# Reading the interface of a minibinder against a nucleotidyl transferase domain protein

Target sequence: MNERLNIDNTFIDEFCINKGIAYLGLFGSFARNEQTPTSDVDVLIDFDYPQSLFGLSRIKSALETQFGRPVDLVTRTSLKPTIKPYIEKDIQTLYEKR

Starting binder sequence: QEEEEEEEEELSEFDKEEEEFEKRLEQKFEEAKIEAEAEYAEGGMSKEEFEKELNNAKDIIASQIKHFRKFNRIAREERALQQ

Predicted complex (target, then binder):
């Protein structure tokens, strides 16, 4: 029996605005609904401005608290352009700044 | 022989990309560690917060390396099939 994420869109919108997040999306098993009870939540993130590694740490912790599961945080800037299609194939966008 | 040499060179370039990516992320971690140590020494965070932030930073680096390796392998395999 797979566990589903409890996604609060109001929280996500406010969180992303307050943290300067330009994009937040799920990929991997949770985006494909293939998660197991031990699956981490794979999250793709991008920002309006550069974040320190500790800024990312605080965002990771906040998302883990909200989702109640470990979060695997991946920045869009760490991806090669040739890899982008593999992540975006199944991505579920949670927030995208207009 | 030429085909084998070309194939070895391509694999070497993919391995080099992974090594360079991992080295850059390790460098980012060391820079962040120095910054956090300074903030901790100034009393800007508790010892527990300091240790938690370092562990989270390590986890973020590990996650980025894991995904880079996975997707770089996929790209390598697809390029080989197009030959």
């Amino acid at each position: 029996m797979n566990e589903r994420l409890n996604i609060d869109n109001t929280f996500i919108d406010e969180f992303c605005i307050n943290k300067g997040i330009a994009y937040l999306g799920l990929f991997g098993s949770f985006a494909r609904n293939e998660q197991t009870p031990t699956s981490d939540v794979d999250v793709l993130i991008d920002f309006d401005y550069p974040q320190s590694l500790f800024g990312l740490s605080r965002i990771k912790s906040a998302l883990e608290t909200q989702f109640g599961r470990p979060v695997d945080l991946v920045t869009r800037t760490s991806l090669k352009p040739t890899i982008k299609p593999y992540i975006e194939k199944d991505i579920q966008t949670l927030y995208e700044k207009r | 022989q030429e085909e084998e040499e070309e194939e070895e060179e391509e694999l070497s370039e993919f391995d080099k990309e992974e090594e360079e990516f991992e080295k850059r992320l390790e460098q980012k971690f060391e820079e962040a560690k120095i910054e956090a140590e300074a903030e901790y020494a100034e009393g800007g965070m508790s010892k527990e917060e300091f240790e938690k932030e370092l562990n989270n930073a390590k986890d973020i680096i590990a996650s980025q390396i894991k995904h880079f390796r996975k997707f770089n392998r996929i790209a390598r395999e697809e390029r080989a099939l197009q030959q």

The target is a polymerase nucleotidyl transferase domain-containing protein from a candidate division WWE3 bacterium, and the binder has 83 residues. No binder here has been made or assayed, so all structures and binding effects are predictions.

At one end of the site, the target's L53 and F54 meet A32 and A36 of the binder's helix 1 and A57 of its helix 2. Helix 2 continues across the target's strand residues D72 and V74 to a second hydrophobic patch, formed by I83, Y86 and I87, where it places F71. Between the patches, the target's S78 and K80 meet helix 1.

Each mutant is compared with the reference, the best design so far, which is initially the starting binder. Replacements always refer to binder residues.

## 1. A32V/L54P

A32V/L54P is expected to reduce affinity. In the reference, the binder's A32 rests against the target's L53 and F54, while its L54 makes no lasting contact. The mutant cannot be placed reliably on the target. Proline may disrupt helix 2, or valine may crowd the patch.

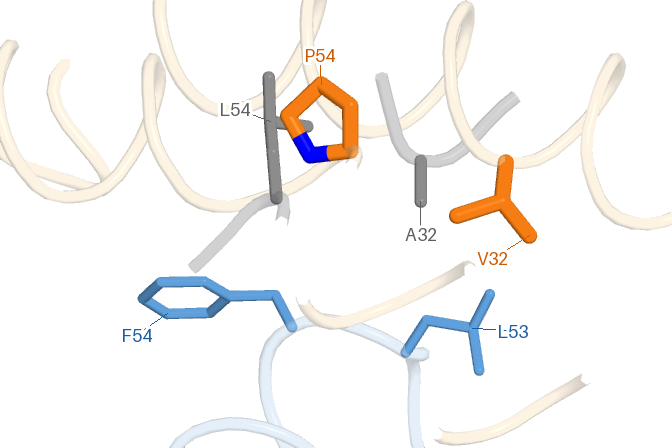
A32V/L54P near the target's L53 and F54, with old side chains in gray, new ones in orange and target residues in blue. Throughout, dashed lines are the polar contacts of just the one model drawn; only those that persist from model to model count as bonds in the text.

## 2. F71L/N72H

With F71L/N72H, predicted affinity is essentially unchanged. Leucine keeps phenylalanine's contacts with the target's I83 and I87 but misses Y86. Histidine gives up asparagine's hydrogen bond to the target's K80 and only brushes T82 and I83. A smaller hydrophobic residue appears adequate at position 71, but the reference stays.

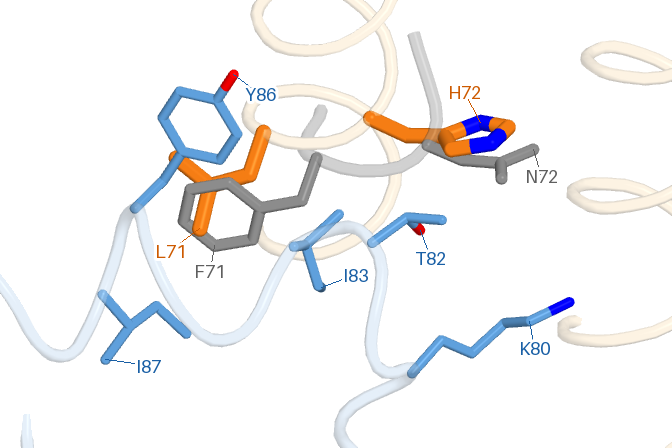
F71L/N72H with the target's K80, T82, I83, Y86 and I87.

## 3. N56Y/I74W

N56Y/I74W comes out behind in the prediction. The binder's N56 hydrogen-bonds to the target's S57 and S61, and its I74 leans on the target's Y86. With bulky aromatics at both positions, the model finds no dependable binding arrangement, so either could be responsible.

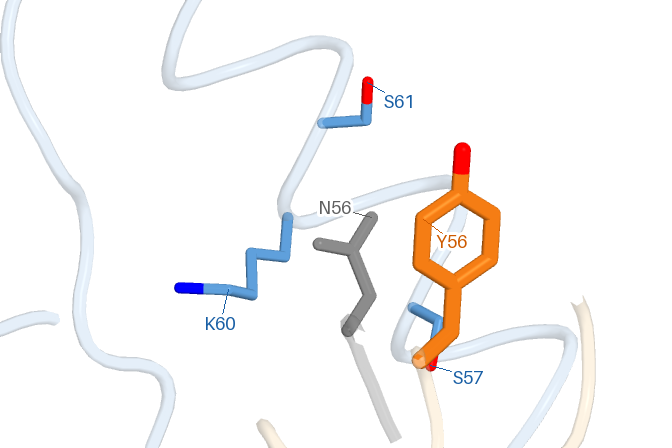
N56Y beside the target's S57, K60 and S61.

## 4. E6Q/H67T

The prediction for E6Q/H67T is level with the reference, which is kept. Position 6 makes no persistent target contact with either side chain. On helix 2, threonine touches the target's F27 and V74 just as histidine does, suggesting that a ring is dispensable at position 67.

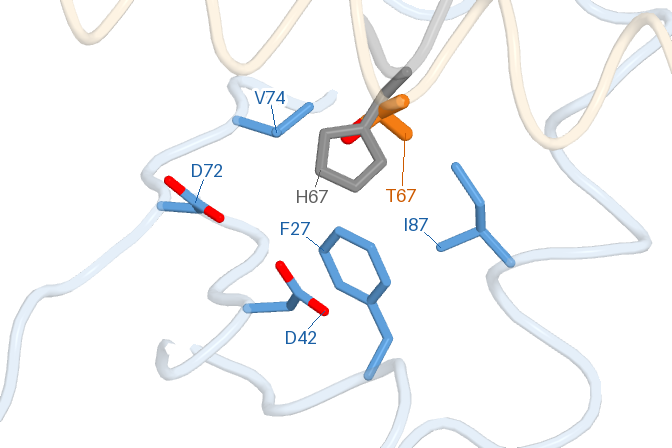
H67T among the target's F27, D42, D72, V74 and I87.

## 5. F68N/A75Q

F68N/A75Q is expected to enhance affinity and becomes the reference. Where phenylalanine lies against the target's K80, asparagine instead hydrogen-bonds to the backbone of S78 and touches I83. Glutamine reaches the target's Y86, with which alanine has no stable contact, and the binder's Q64 now meets the target's S78. An amide suits exposed backbone, though either replacement could account for the gain.

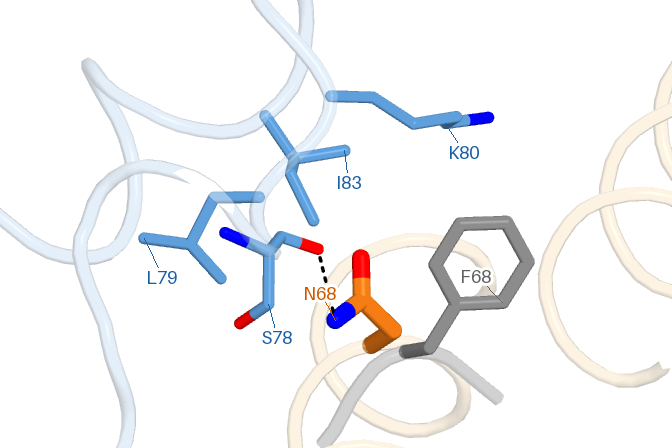
F68N with the target's S78, L79, K80 and I83.

## 6. E17K/A57K

E17K/A57K falls far behind in the prediction, with no reliable placement on the target. In the reference, the binder's E17 lies just within reach of the target's K80, and A57 sits against the target's L53. One lysine would thus approach a like charge and the other a hydrophobic surface, both plausible penalties.

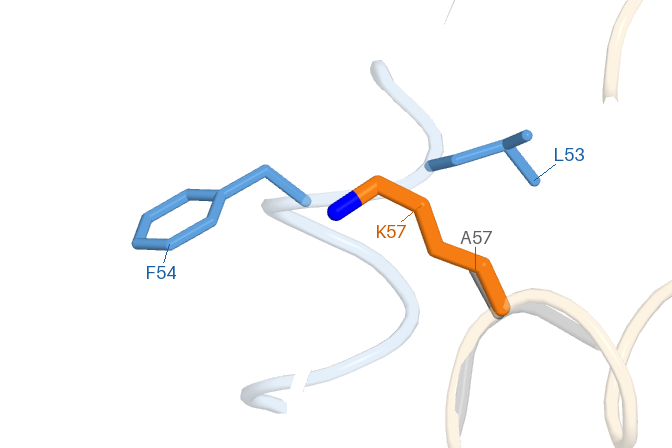
A57K beside the target's L53 and F54.

## 7. A57M/Q64N

A57M/Q64N comes out ahead in the prediction and is carried forward. Methionine extends alanine's contact with the target's L53 to include F54. Glutamine at position 64 simply rests on the target's V74 and S78, whereas the shorter asparagine keeps V74 and hydrogen-bonds to S78 and to the backbone of L73 and T75.

The binder's E35 and E39 also engage the target's F54, although its N68 loses hold of the target's S78 and I83. Better hydrophobic coverage and new hydrogen bonds may both contribute.

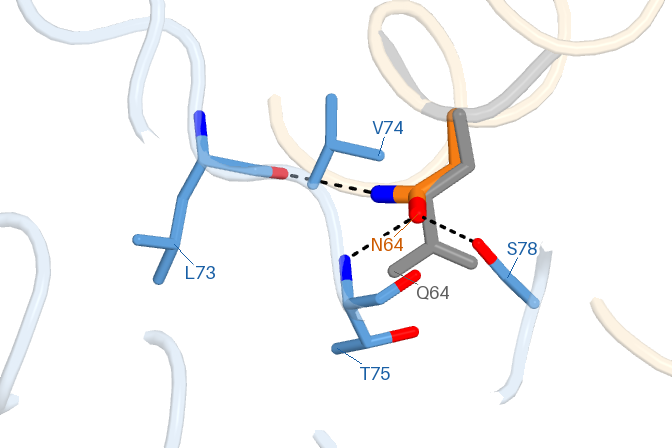
Q64N alongside the target's L73, V74, T75 and S78.

## 8. M45I/Q75G

Predicted affinity drops with M45I/Q75G. In the binder's loop, methionine reaches the target's F54, which the shorter isoleucine only grazes. Glycine loses glutamine's hydrogen bond to the target's T82 and most of its contact with Y86. Both ends of the interface thin out, and glycine may also loosen helix 2.

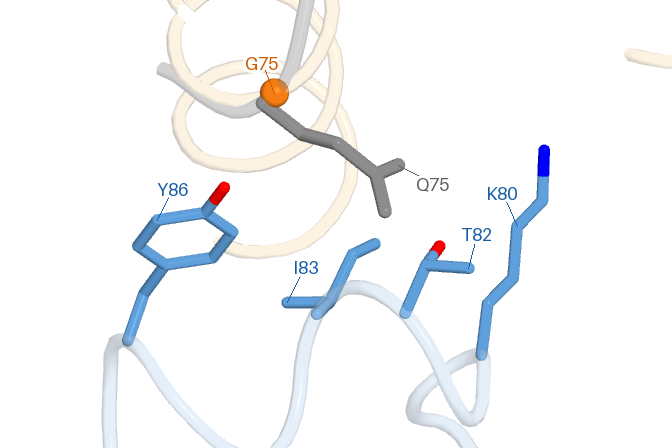
Q75G with the target's K80, T82, I83 and Y86.

## 9. M57I/E78Y

M57I/E78Y is expected to reduce affinity. Isoleucine still contacts the target's L53 and F54, but the binder's F29 and I60 lose L53, perhaps because the branched side chain fits differently. Tyrosine replaces a glutamate that lies against and hydrogen-bonds to the target's Y86, and finds no lasting partner itself. The binder's F71 also parts from Y86, so both patches are affected.

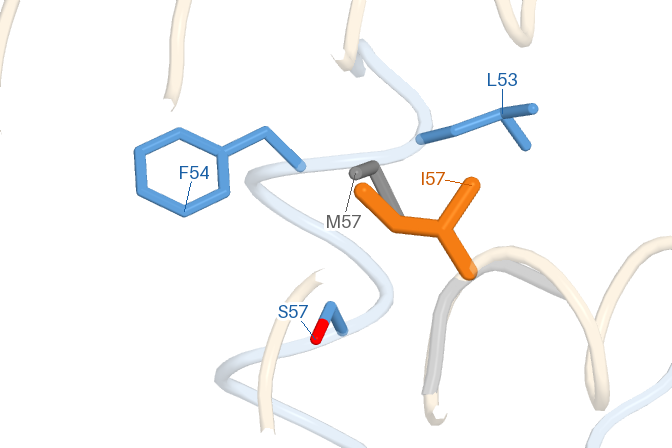
M57I against the target's L53, F54 and S57.

## 10. E53K/R79K

The prediction puts E53K/R79K behind the reference. The binder's E53 touches the target's F54 and hydrogen-bonds to S57. Lysine keeps F54, loses the hydrogen bonding and brings a positive charge near the target's R58, while the binder's E35 and E39 leave F54. Position 79 gives up only a faint contact with the target's T82, making repulsion at position 53 the likelier cause.

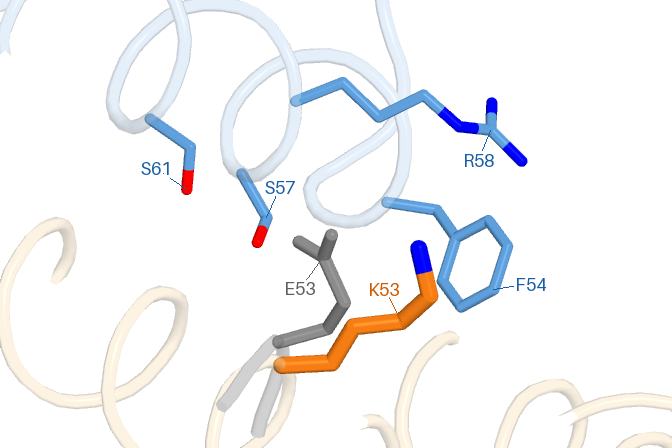
E53K near the target's F54, S57, R58 and S61.

## 11. E35Y/E39M

E35Y/E39M leaves expected affinity about where it is, and the reference stands. On helix 1, tyrosine keeps glutamate's contact with the target's F54 but drops the hydrogen bond to S52. Methionine loses both F54 and the salt bridge to the target's R58. These polar links may be worth little because they compete with water.

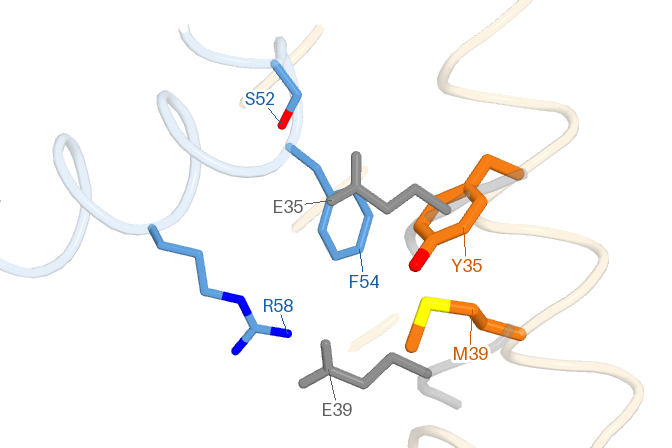
E35Y/E39M with the target's S52, F54 and R58.

## 12. F14W/I60M

F14W/I60M is expected to weaken binding. Tryptophan loses phenylalanine's slight contact with the target's K80, while methionine touches the same target residues as isoleucine: L53, L56, S57 and K60. Those contacts hardly explain the result. A subtle shift may be involved, since the binder's N64 loses its hydrogen bond to the target's L73 backbone and its F21 leaves the target's S78.

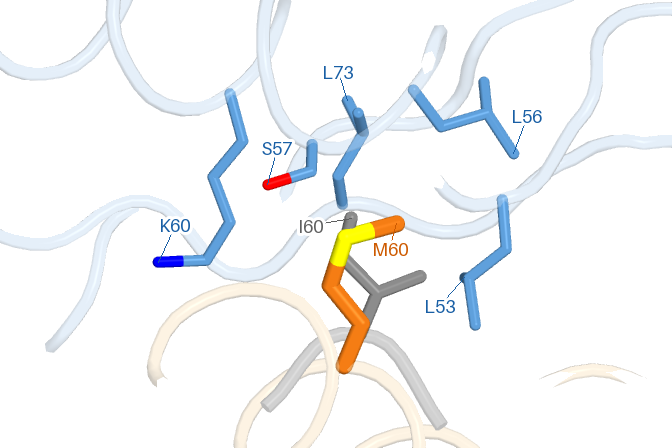
I60M among the target's L53, L56, S57, K60 and L73.

## 13. E35Y/E39Q

E35Y/E39Q makes no appreciable difference in the prediction and is not adopted. Tyrosine again keeps the target's F54 without bonding to S52, and glutamine loses F54 and R58. The binder's E53 now forms a salt bridge with the target's R58, which may compensate. With methionine also tolerated alongside Y35, position 39 appears not to need its charge.

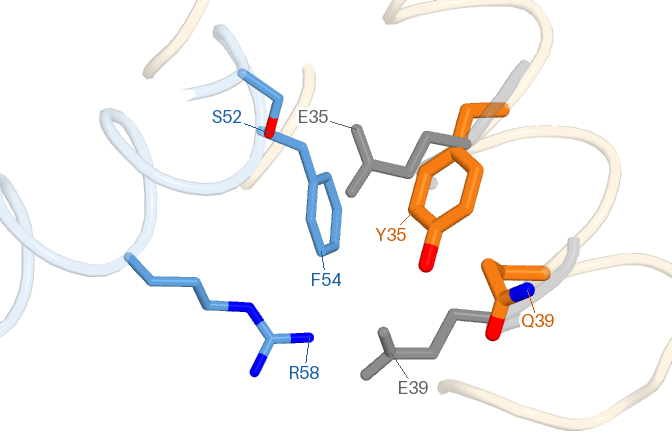
E35Y/E39Q with the target's S52, F54 and R58.

## 14. A32G/K52R

A32G/K52R holds even in the prediction, so the reference is unchanged. Without alanine's methyl group, position 32 loses the target's L53 and only skims F54. Arginine, like lysine, is at the limit of contact with the target's S61. The methyl group seems to contribute little in this design.

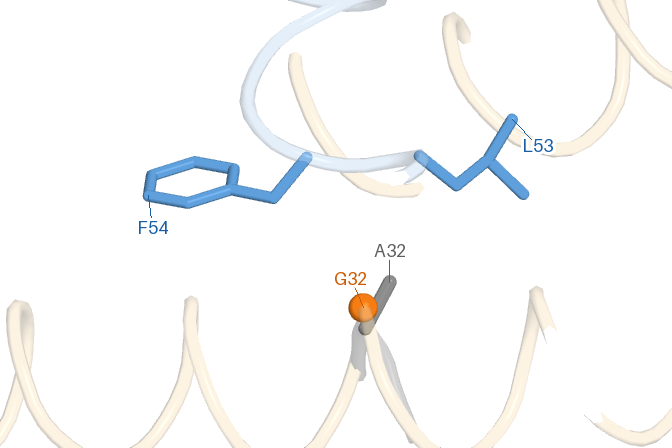
A32G beside the target's L53 and F54.

## 15. K52Y/S63M

K52Y/S63M comes out behind in the prediction. Tyrosine stays peripheral, brushing the target's S61 and E64. Methionine still touches the target's D72 but cannot replace serine's hydrogen bond to it, and the binder's N64 loses its bond to the target's T75 backbone. Although the binder's N56 gains a bond to the target's K60, poorer pairing along the strand probably matters more.

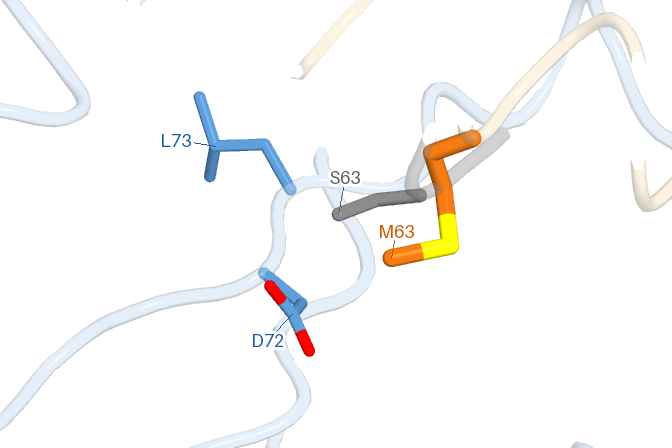
S63M next to the target's D72 and L73.

## 16. K28V/I61D

Expected affinity declines with K28V/I61D. Valine on helix 1 makes fuller contact with the target's L53 than lysine does, but aspartate on helix 2 nearly loses isoleucine's contact with the same residue. The binder's E35 also stops bonding to the target's S52. A carboxylate beside this hydrophobic patch likely costs more than valine adds.

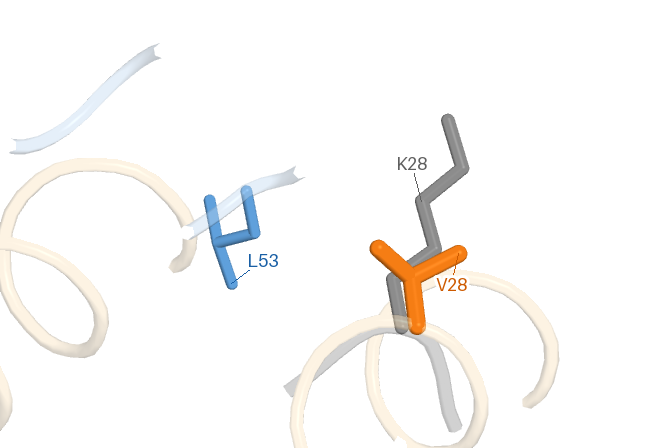
K28V beside the target's L53.

## 17. N56Y/F71K

N56Y/F71K is expected to reduce affinity. Tyrosine lies along the target's S57, K60 and S61 and hydrogen-bonds to E64, but forfeits asparagine's bonds to the serines. Phenylalanine spans the target's F27, I83, Y86 and I87, whereas lysine retains only I83. New backbone bonds from the binder's N68 do not make up the difference. Charge in this patch is a plausible cause, though both mutants carrying N56Y fall behind.

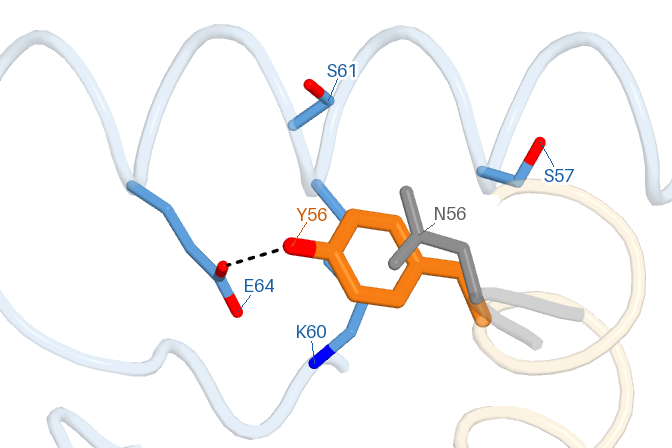
N56Y with the target's S57, K60, S61 and E64.

## 18. F21L/N72H

F21L/N72H is expected to enhance affinity and becomes the reference. Leucine preserves phenylalanine's contact with the target's S78, and histidine, like asparagine here, only grazes the target's I83. The direct contacts explain little. Elsewhere, the binder's F14, K28 and N64 gain contact with the target's K80, L53 and S78, respectively, while a few others lapse, including the bond from the binder's Q75 to the target's T82. The smaller leucine may let helix 1 settle differently.

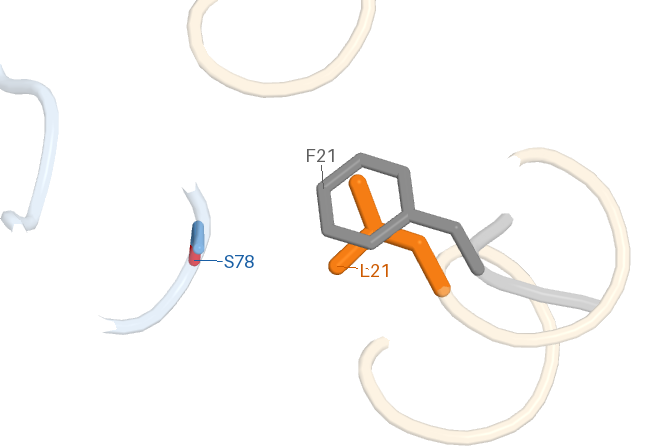
F21L beside the target's S78.

## 19. A32F/N64I

A32F/N64I comes out far behind in the prediction. Phenylalanine contacts the target's L53 and F54, as alanine does, but its bulk may displace helix 1, whose L21, K28 and E35 all lose contacts. Isoleucine keeps only a contact with the target's S78, abandoning V74 and asparagine's hydrogen bonds to L73, T75 and S78. New salt bridges elsewhere do not compensate, and either replacement could drive the loss.

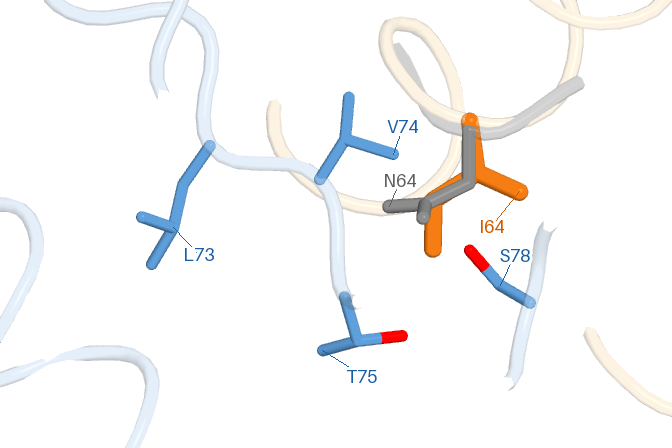
N64I alongside the target's L73, V74, T75 and S78.

## The final design and what the target favors

The best design is mutant 18, which carries F21L/A57M/Q64N/F68N/N72H/A75Q. It comes out far ahead of the starting binder in the prediction, with a confidently modelled interface.

Final binder sequence: QEEEEEEEEELSEFDKEEEELEKRLEQKFEEAKIEAEAEYAEGGMSKEEFEKELNNMKDIIASNIKHNRKFHRIQREERALQQ

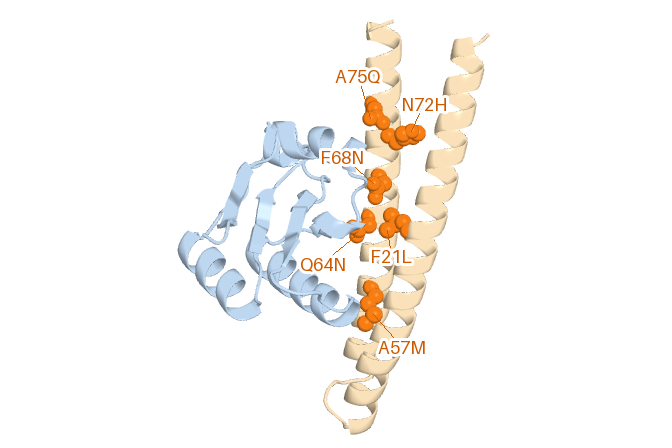
The final complex, with the target in pale blue, the binder in pale orange and side chains that differ from the start as orange spheres.

The predictions favor hydrophobic cover on two patches, with compact polar side chains between them. Since replacements come in pairs, the preferences at individual positions remain inferences.

At the target's L53 and F54, the favored binder has methionine at 57, isoleucine at 60 and 61, and a small residue at 32. At the target's I83, Y86 and I87, it has a hydrophobic residue at 71, either phenylalanine or leucine, supported by I74, Q75 and E78 around the target's Y86.

Between the patches, the predictions favor side chains that hydrogen-bond. The binder's N56 pairs with the target's S57 and S61, its S63 with the target's D72, and its N64 with the target's L73 and T75 backbone. In the final model, the binder's N68 also bonds to the backbone of the target's S78 and K80, near the binder's L21. Binder positions 35, 39 and 67 appear more forgiving.

The predictions argue against charges on the hydrophobic patches, at binder positions 57, 61 and 71, and against lysine at 17 or 53, near the target's K80 and R58. They also disfavor bulk at 32, proline or glycine in helix 2, and larger, less polar replacements for the hydrogen-bonding residues at 56, 63 and 64.